# Reading a Polar Ridge Between Greasy Patches: Nanobody Design Against a YhbY Family Protein

The target is a YhbY family RNA-binding protein from Tissierellia bacterium, and the sequence used here may be one domain of it. The binder is a nanobody, a single antibody domain that grips mainly through three loops, CDR1, CDR2 and CDR3. Every structure and every outcome below is computed; none is a laboratory measurement, and whether any of these designs really binds is unknown.

Target sequence: MISGKDRSYLKGLAHNLQPLLHIGKNGLSESFYAEADKILDDHELVKFAILDAADLKAKPTANQVAEALEAEFIQAVGKKFVLYRRSRTLSAADRIRLP

Starting nanobody sequence: QVQLQESGGGLVQAGESLRLSCAASGGTFSNYDMGWFRQAPGKEREFVASILRYGFTQYAMDFVKGRFTISRDNSKNTLYLQMNSLKPEDTAVYYCAAARNANVLIAGQPSVYWGQGTQVTVSS

In silico complex, binder last:
Amino acid sequence: MISGKDRSYLKGLAHNLQPLLHIGKNGLSESFYAEADKILDDHELVKFAILDAADLKAKPTANQVAEALEAEFIQAVGKKFVLYRRSRTLSAADRIRLP
Amino acid sequence: QVQLQESGGGLVQAGESLRLSCAASGGTFSNYDMGWFRQAPGKEREFVASILRYGFTQYAMDFVKGRFTISRDNSKNTLYLQMNSLKPEDTAVYYCAAARNANVLIAGQPSVYWGQGTQVTVSS
């Protein structure tokens, strides 16, 4: 659970992120979830992009993925969304320091 | 822990090119996201470019994109910054940086590993 201040900070960090994962015509497959879980554990704050072929809306998709991966929804803009999850494998020094 | 050493700085004339190198040791280079920052006299250190261990690159869009190219060679544990069409305002100490988390790196948080810096001076 993150505070409103933490959420604001994370939205600021996310502003210039490049998407690390793309959701294509195969949608929210098992392989997508496995890769998303790993990337969230490596970077904690991750931007996703929904390709036109997926025919998905950003906010509903973001909420579904966040629930499935036990991640926090940070924002959705256009065809992109940002999730946050504190890493289970990184040391405290390597995790994002929140205000 | 990882140790970083920059090289390739120097004095050049406006319009010329330089290639900076950063040698990494003391860790598994492929597990780090890498970046370049610079600090001009009397200014705060600013982000220049980053390259993630996944190969994604990010540039400070306001002043460097199109002239600078970041790259890495994991087999040599080396980060590069190719700087073309140099201008006097590019004069700064350039720092190599590394972190296990790209968001920590870009934010410049305390756990970032820093090199000692290499001076780049561009005369008109």

Residues are numbered sequentially along each chain as shown, not by an antibody numbering scheme.

The site poses a mixed chemical problem. Its center is a polar ridge on the target: Asp42, His43 and Glu44, with Asp94 nearby. Around it lie greasy side chains, among them Leu13, Leu20, Leu45 and Ile96. Stretches of target backbone are also exposed, and their polar groups can pair with a binder. A good binder must therefore satisfy charge, hydrogen bonding and hydrophobic contact within a small area.

The starting nanobody divides the work between two loops. In CDR2, Leu52 and Phe56 cover target Leu20, while Arg53 and Tyr54 address target Asp42. In CDR3, Asn101 and Asn103 hydrogen-bond to target backbone, and Gln109, Pro110 and Ser111 follow the segment from Ala93 to Arg97.

Each candidate below changes the parent sequence, meaning the best-ranked design up to that point. Before reading each outcome, try to predict it from the contacts.

## 1. Asp33 to Tyr

Asp33 sits in CDR1 of the binder, where it only just reaches target His43. The edit replaces a small, negatively charged side chain with a large, neutral aromatic one.

The candidate ranks far lower than the parent sequence, which stays unchanged. The model no longer settles on a reliable placement of the binder, so no new contacts can be read. A likely reason is size: Tyr needs much more room than Asp.

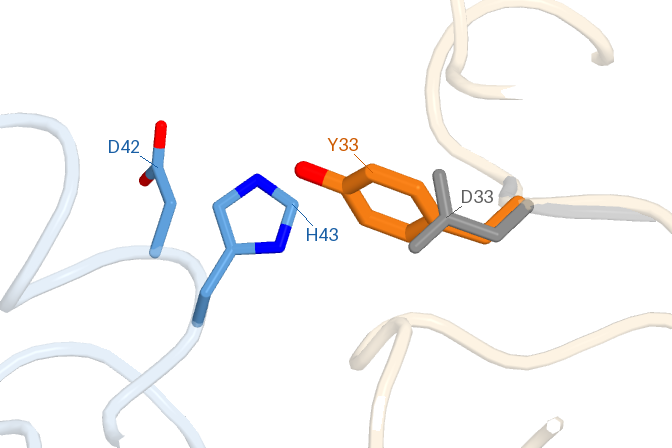
Close-up of Asp33 to Tyr, with the old side chain in gray, the new one in orange, and target residues Asp42 and His43 in blue. In every panel, a dashed line is a polar contact in that particular model; a bond that most other predictions lack is treated as absent in the text.

## 2. Phe56 to Leu

Phe56 lies in CDR2 and rests against target Leu20. The edit exchanges an aromatic side chain for a smaller, aliphatic one, and both are hydrophobic.

The calculation neither favors nor disfavors the change to any clear degree, and the parent sequence keeps Phe56. Leu56 still contacts target Leu20. Presumably either greasy side chain can cover this hydrophobic neighbor.

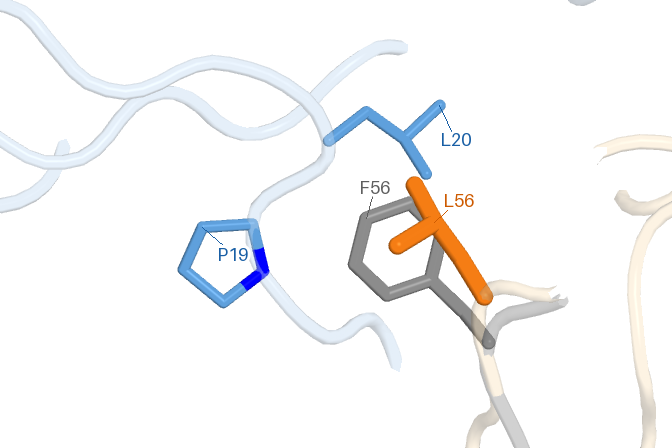
Close-up of Phe56 to Leu, with target residues Pro19 and Leu20 drawn.

## 3. Asn101 to Leu

Asn101 is a CDR3 residue at the polar ridge. Its side chain hydrogen-bonds to the backbone of target His43 and Asp94 and to Glu44, and it also lies against His43. Leu is similar in size but cannot form side-chain hydrogen bonds.

The edit is strongly disfavored by the calculation, and the parent sequence is retained. The predicted complex loses its definition, leaving no trustworthy contacts to compare. The probable cause is the loss of hydrogen-bonding ability in a polar setting.

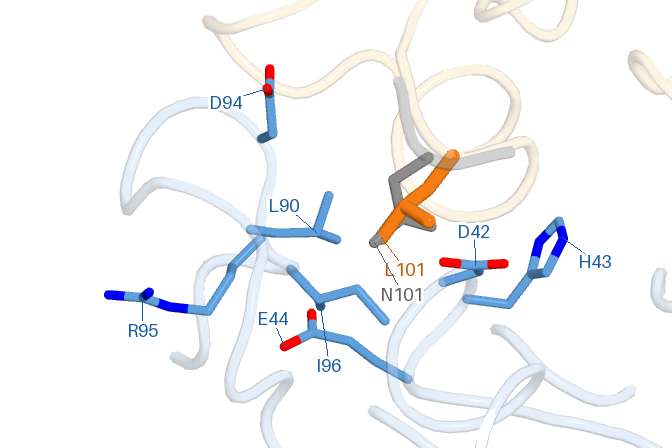
Close-up of Asn101 to Leu, with target residues Asp42, His43, Glu44, Leu90, Asp94, Arg95 and Ile96 drawn.

## 4. Ala107 to Leu

Ala107 sits in CDR3, close to target Tyr9 and Leu13 but making little of either. The edit extends a very small hydrophobic side chain into a larger one.

This candidate ranks higher than its parent, and Leu107 is carried forward. The new side chain meets target Leu13. Elsewhere, the backbone of binder Ala102 gains a hydrogen bond to target His43, and Gln109 gains one to the backbone of target Arg95. There are losses too: Asn103 leaves Leu45, Val104 leaves Ile96, and Gln109 gives up its hydrogen bond to Tyr9. The added hydrophobic contact with Leu13 is a plausible source of the predicted gain.

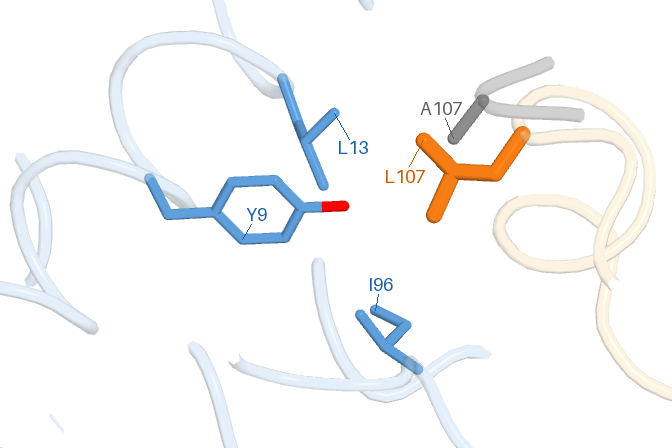
Close-up of Ala107 to Leu, with target residues Tyr9, Leu13 and Ile96 drawn.

## 5. Asp33 to Tyr, in the new parent

The first edit returns in a changed setting. With Leu107 present, binder Asp33 now hydrogen-bonds to target His43, so this time a defined contact is at stake.

By the score, the candidate is again far inferior, and Asp33 stays. Once more the calculation gives no dependable arrangement of the two proteins. The bulk of Tyr remains a reasonable explanation, since it fits both tests of this edit, including the one in which Asp33 had no firm contact to lose.

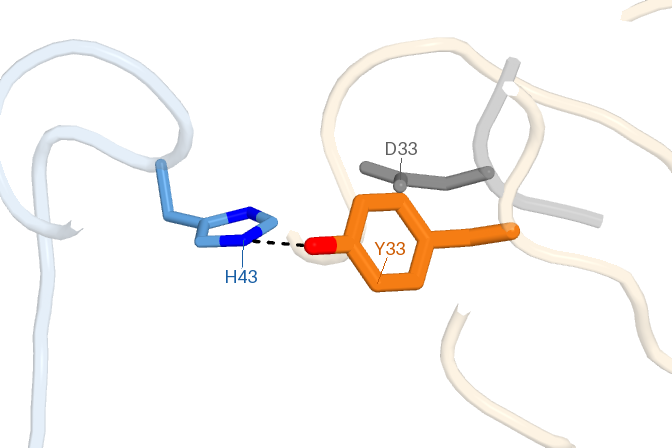
Close-up of Asp33 to Tyr in the new parent, with target residue His43 drawn.

## 6. Asn103 to Phe

Asn103 occupies CDR3. Its side chain hydrogen-bonds to the backbone of target His43 and Leu45, and it also touches Ile96. Phe offers a large aromatic ring in place of the polar amide.

The predicted effect is strongly negative, and the parent sequence does not change. The modelled interface becomes too uncertain to interpret. Phe cannot replace the side-chain hydrogen bonds of Asn, which probably matters here even though greasy target residues are close by.

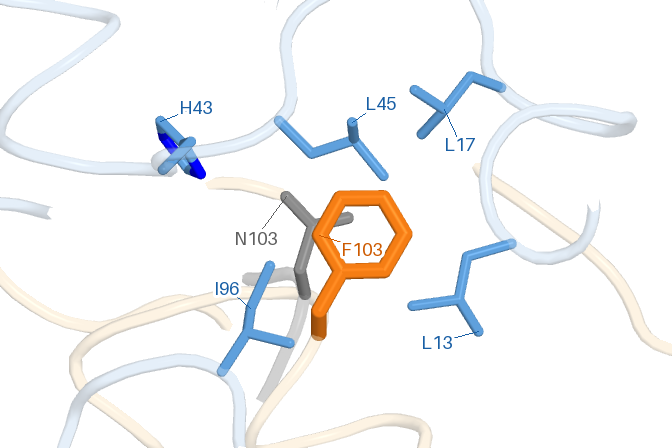
Close-up of Asn103 to Phe, with target residues Leu13, Leu17, His43, Leu45 and Ile96 drawn.

## 7. Gly108 to Gln

Gly108 lies in CDR3 between Leu107 and Gln109, and it has no lasting contact with the target. The edit gives this position a long, polar side chain.

The candidate is superior by the score, and Gln108 joins Leu107 in the parent sequence. Gln108 itself still makes no stable contact with the target. Its neighbors shift instead: Val104 now meets target Asp94, and Ser111 hydrogen-bonds to Asp94, while the backbone hydrogen bond from Ala102 to His43 disappears. The edit may act through the loop, because Gly is unusually flexible and most other residues are less so, but the contacts do not establish this.

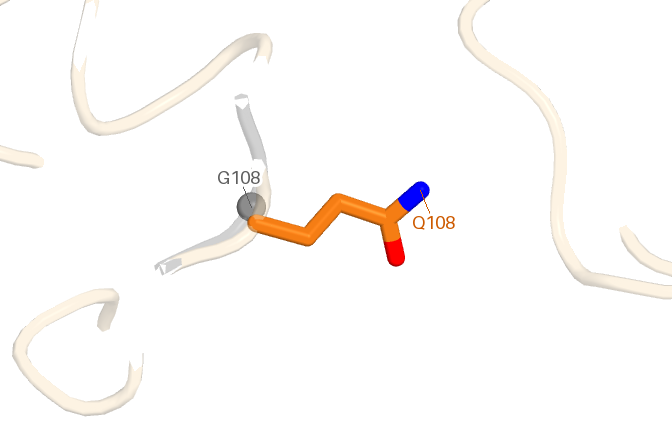
Close-up of Gly108 to Gln, where no target residue is close enough to be drawn.

## 8. Asn103 to Pro

Here Asn103 is tested again, still hydrogen-bonded to the backbone of target His43 and Leu45 and still touching Ile96. Pro is compact and rigid, and its side chain has no hydrogen-bonding group.

The calculation disfavors this edit by a wide margin, so Asn103 remains. As with Phe, the binder is left without a well-determined position on the target. Phe and Pro differ greatly in shape, but both lack the polar amide, which again points to its hydrogen bonds as the likely need.

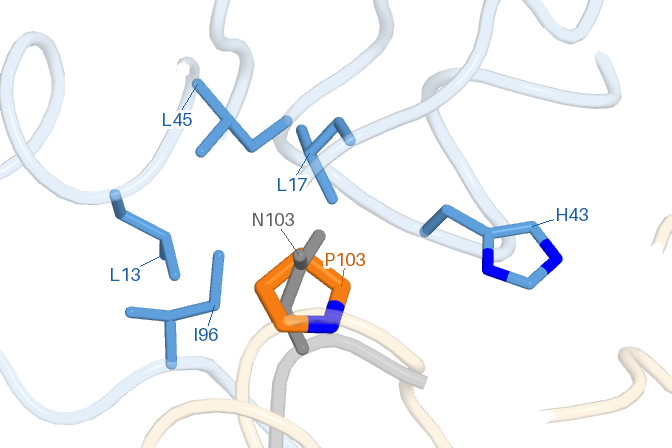
Close-up of Asn103 to Pro, with target residues Leu13, Leu17, His43, Leu45 and Ile96 drawn.

## 9. Leu52 to Glu

Leu52 is in CDR2, where it touches target Leu20 and His43. The edit puts a negative charge in place of a hydrophobic side chain.

The candidate ranks level with its parent, and Leu52 is kept. Glu52 stays against His43 but loses contact with Leu20. One possible reading is that a polar neighbor such as His43 accommodates the charged side chain, compensating for the lost greasy contact.

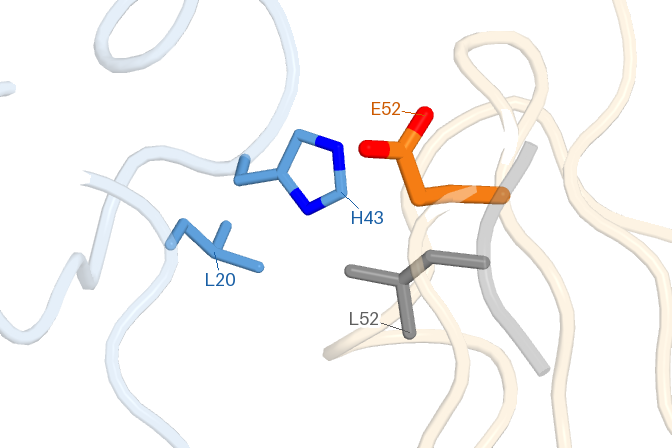
Close-up of Leu52 to Glu, with target residues Leu20 and His43 drawn.

## 10. Leu52 to Tyr with Phe56 to Leu

Both edits fall in CDR2. Leu52 touches target Leu20 and His43, and Phe56 touches Leu20. Together they move the aromatic side chain from position 56 to position 52.

The predicted effect is positive, and both edits enter the parent sequence. Tyr52 keeps contact with Leu20 and His43, Leu56 keeps contact with Leu20, and nearby Gln58 now also reaches target Leu17. Tyr is both aromatic and polar, which may suit a place between a Leu and a His. However, Phe56 to Leu made no clear difference in an earlier parent, and Leu52 to Tyr is never tested alone, so the gain belongs to the pair.

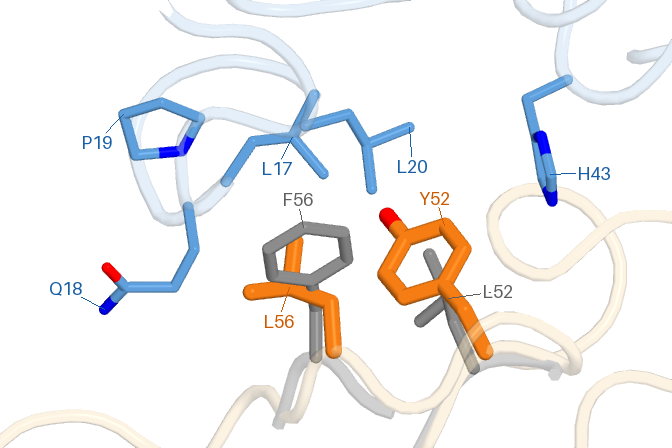
Close-up of Leu52 to Tyr with Phe56 to Leu, with target residues Leu17, Gln18, Pro19, Leu20 and His43 drawn.

## 11. Ala102 to Leu

Ala102 sits in CDR3 between Asn101 and Asn103, with only marginal contact to target His43. The edit enlarges its hydrophobic side chain.

This candidate ranks lower, and Ala102 stays. The backbone of Leu102 does hydrogen-bond to His43, but CDR2 pays for it: Arg53 no longer rests against target Asp42, and Tyr54 loses both Ile39 and its hydrogen bond to Asp42. A larger side chain in this crowded stretch may push the two loops out of their shared fit.

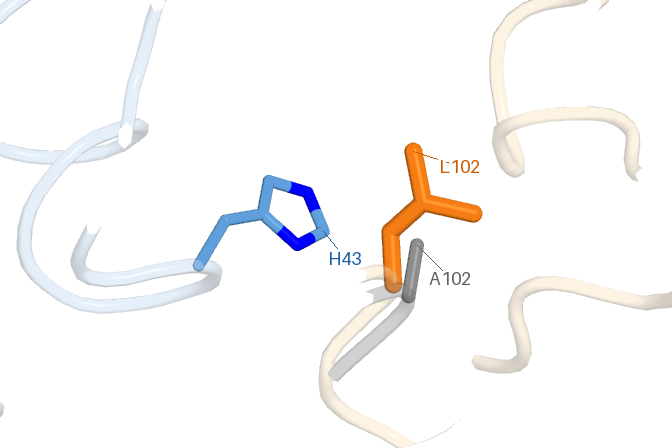
Close-up of Ala102 to Leu, with target residue His43 drawn.

## 12. Tyr52 to Leu with Tyr54 to Phe

Both edits are in CDR2. Tyr52 touches target Leu20 and His43. Tyr54 lies against Ile39 and His43 and hydrogen-bonds to Asp42. The first edit restores an earlier residue, and the second removes only a hydroxyl group.

The pair is disfavored by the calculation, and neither edit is kept. Leu52 still meets Leu20 and His43, but Phe54 holds no stable contact, and Gln58 loses Leu17. Phe lacks the hydroxyl needed for a hydrogen bond to Asp42, although this pair cannot show which edit is responsible for the lower rank.

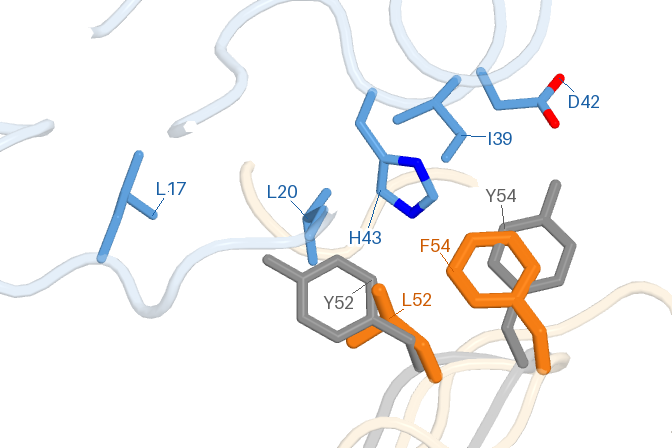
Close-up of Tyr52 to Leu with Tyr54 to Phe, with target residues Leu17, Leu20, Ile39, Asp42 and His43 drawn.

## 13. Arg53 to Tyr

Arg53, also in CDR2, forms a salt bridge with target Asp42. Tyr cannot carry the positive charge that this requires, but it can form hydrogen bonds and aromatic contacts.

The score shows no clear preference, and Arg53 remains in the parent sequence. Tyr53 hydrogen-bonds to target Lys38 and Asp42 and lies against Asp42 and His43, while Tyr54 loses its hydrogen bond to Asp42. The new polar contacts plausibly make up for the lost charge pairing.

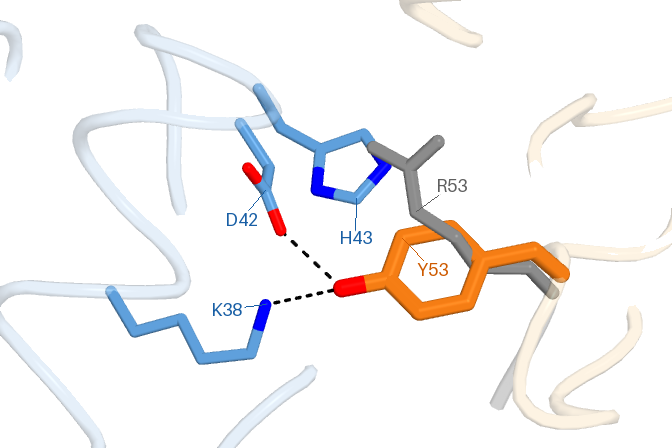
Close-up of Arg53 to Tyr, with target residues Lys38, Asp42 and His43 drawn.

## 14. Thr57 to Val with Arg100 to Gly

Thr57 is in CDR2, at the margin of target Gln18. Arg100 is in CDR3 and lies against target Asp94. One edit removes a hydroxyl group, and the other removes an entire charged side chain.

The candidate is inferior by the score, and both original residues stay. Val57 remains marginal, and Gly100 has only faint contact with Asp42, Leu90 and Asp94. Asn101 gains a hydrogen bond to the backbone of His43, and Asn103 reaches Leu13, but Arg53 loses its salt bridge with Asp42 and Asn101 loses its hydrogen bond to Glu44. Loss of positive charge beside acidic target residues is a likely contributor, though the edits are not separated.

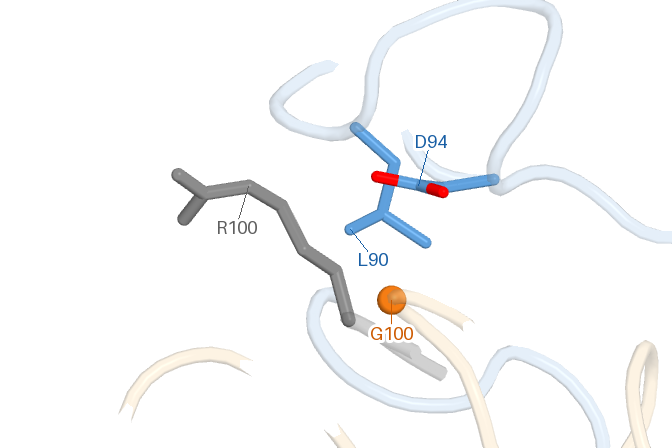
Close-up of Arg100 to Gly, with target residues Leu90 and Asp94 drawn.

## 15. Tyr54 to Lys

Tyr54 of CDR2 lies against target Ile39 and His43 and hydrogen-bonds to Asp42. Lys replaces its aromatic ring with a flexible, positively charged chain.

There is no clear change in rank, and the parent keeps Tyr54. Lys54 makes no lasting contact at all, so the contacts do not explain why the candidate holds its place. Perhaps a positive charge near Asp42 helps at longer range. The result also warns against blaming the earlier Tyr52 and Tyr54 pair simply on lost contacts at position 54.

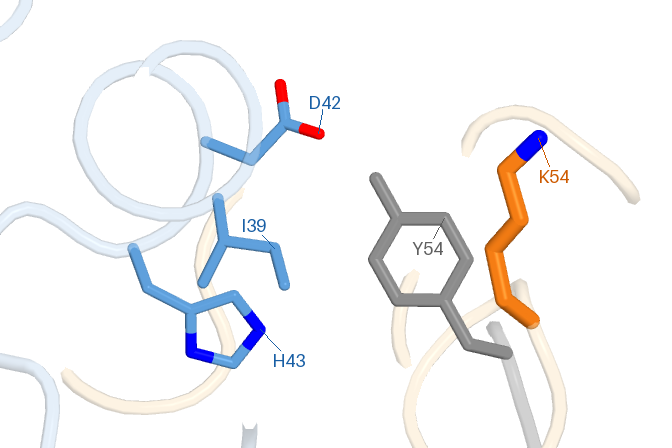
Close-up of Tyr54 to Lys, with target residues Ile39, Asp42 and His43 drawn.

## 16. Thr57 to Pro with Leu107 to Tyr

Thr57 is at the margin of target Gln18, and Leu107 in CDR3 rests against target Leu13. The edits bring a rigid residue into CDR2 and a bulky aromatic one into CDR3.

The pair ranks far lower, and neither edit is adopted. Yet Pro57 stays near Gln18, and Tyr107 still meets Leu13, so the listed contacts do not account for the size of the drop. The rigidity of Pro or the bulk of Tyr could be to blame, and this candidate cannot tell them apart.

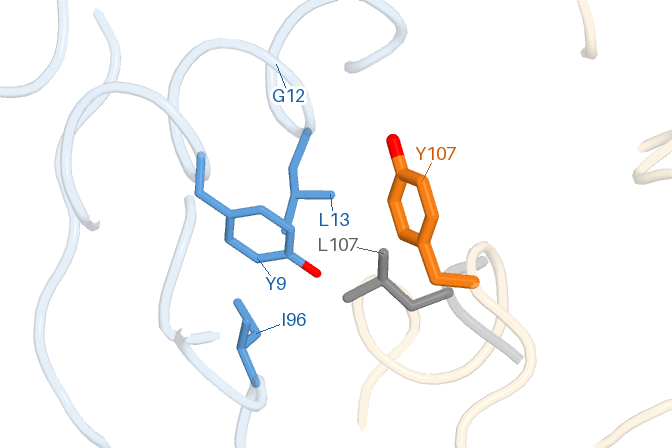
Close-up of Leu107 to Tyr, with target residues Tyr9, Gly12, Leu13 and Ile96 drawn.

## 17. Asn103 to Leu

Asn103 still hydrogen-bonds to the backbone of target His43 and Leu45 and touches Ile96. Leu is close to Asn in size, which makes this a gentler test of polarity than Phe or Pro.

The predicted effect is negative, though less severely than with those two, and Asn103 stays. Leu103 gathers greasy contacts with Leu17, Leu45 and Ile96. Meanwhile Asn101 loses its contact with Leu90 and its hydrogen bond to the backbone of Asp94, and Arg53 moves off Asp42. Hydrophobic contact apparently does not repay the lost hydrogen bonds.

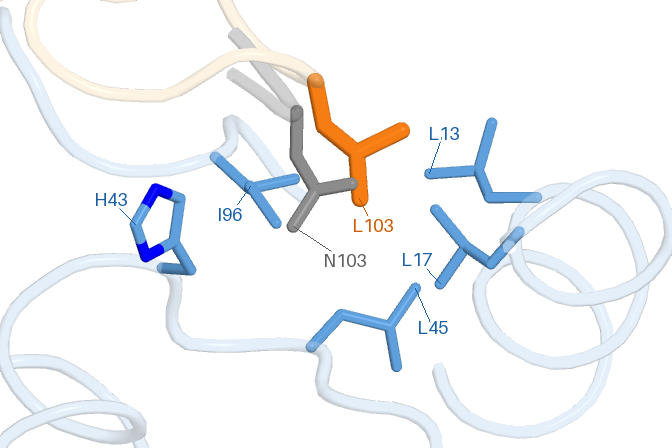
Close-up of Asn103 to Leu, with target residues Leu13, Leu17, His43, Leu45 and Ile96 drawn.

## 18. Tyr52 to Pro with Arg53 to Val

These neighboring CDR2 residues have different roles: Tyr52 covers target Leu20 and His43, while Arg53 forms a salt bridge with Asp42. The edits remove both the aromatic ring and the charge.

Even so, the candidate ranks about equal to its parent, which is left as it was. Pro52 has only slight contact with Leu20 and His43, and Val53 has none that lasts. Tyr54 adjusts, meeting Lys38 and Asp42 and hydrogen-bonding to His43 through its backbone, while its hydrogen bond to Asp42 and the contact between Gln58 and Leu17 are lost. The new contacts of Tyr54 may offset the losses.

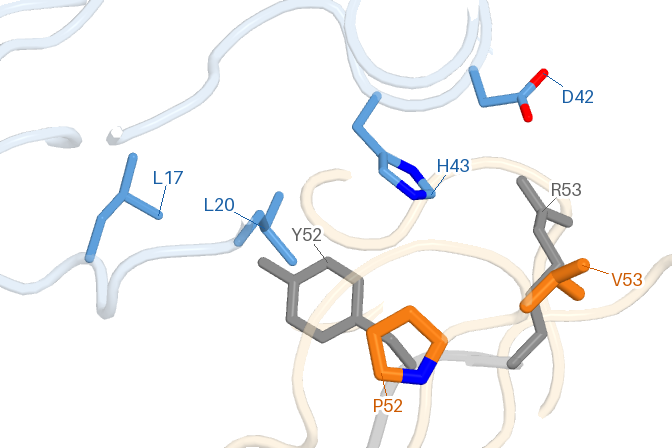
Close-up of Tyr52 to Pro with Arg53 to Val, with target residues Leu17, Leu20, Asp42 and His43 drawn.

## 19. Asn101 to Asp

In the current parent, Asn101 touches target His43 and Leu90 and hydrogen-bonds to Glu44 and to the backbone of Asp94. Asp has nearly the same size and shape but carries a negative charge.

The candidate is far inferior by the score, and Asn101 remains. Asp101 hydrogen-bonds to His43 but sits close to Glu44, which has the same charge. Asp33 loses its hydrogen bond to His43, Arg53 its contact with Asp42, and Gln109 its hydrogen bond to the backbone of Arg95. Repulsion between like charges is the likeliest reason.

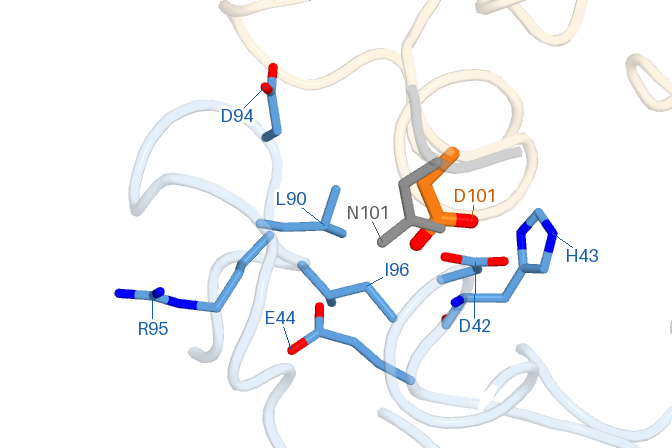
Close-up of Asn101 to Asp, with target residues Asp42, His43, Glu44, Leu90, Asp94, Arg95 and Ile96 drawn.

## The final design

The best-ranked design is the parent sequence left after the last candidate. It carries Leu107, Gln108, Tyr52 and Leu56, ranks far higher than the starting nanobody, and has a confidently predicted interface.

Final nanobody sequence: QVQLQESGGGLVQAGESLRLSCAASGGTFSNYDMGWFRQAPGKEREFVASIYRYGLTQYAMDFVKGRFTISRDNSKNTLYLQMNSLKPEDTAVYYCAAARNANVLILQQPSVYWGQGTQVTVSS

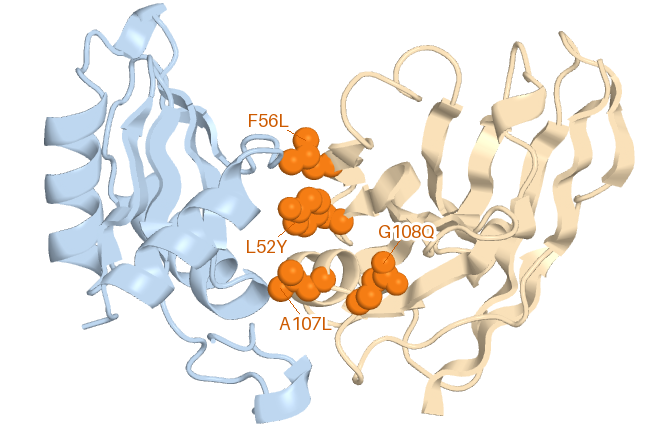
The whole final complex, with the target in pale blue, the binder in pale orange, and the side chains that differ from the start shown as orange spheres.

## What this target wants from a binder

The predictions favor a binder whose CDR3 is polar where it meets the ridge. Position 103 calls for Asn, whose side chain pairs with the backbone of target His43 and Leu45; Phe, Pro and Leu all rank lower. Position 101 also favors Asn, which is both neutral and able to hydrogen-bond. Leu fails the second requirement and Asp the first, with target Glu44 close by.

Around that polar core, fit matters. Position 33 favors a compact Asp over Tyr, and position 102 favors Ala over Leu. Position 107 gains from a medium-sized hydrophobic side chain facing target Leu13, but Tyr there is tested only alongside Pro57, so its own effect is uncertain. Gln108 is favored for reasons the contacts do not reveal. A positive charge at position 100 suits nearby Asp94, though the evidence comes from a paired edit.

CDR2 is more forgiving. A hydrophobic residue at position 56 suits target Leu20, and Tyr52 with Leu56 is favored as a pair. Positions 52, 53 and 54 each accept quite different side chains in some candidates, so no single contact there appears decisive. The predictions advise against giving up polar pairing for grease at the ridge, adding negative charge beside Glu44, or forcing bulk into tight positions.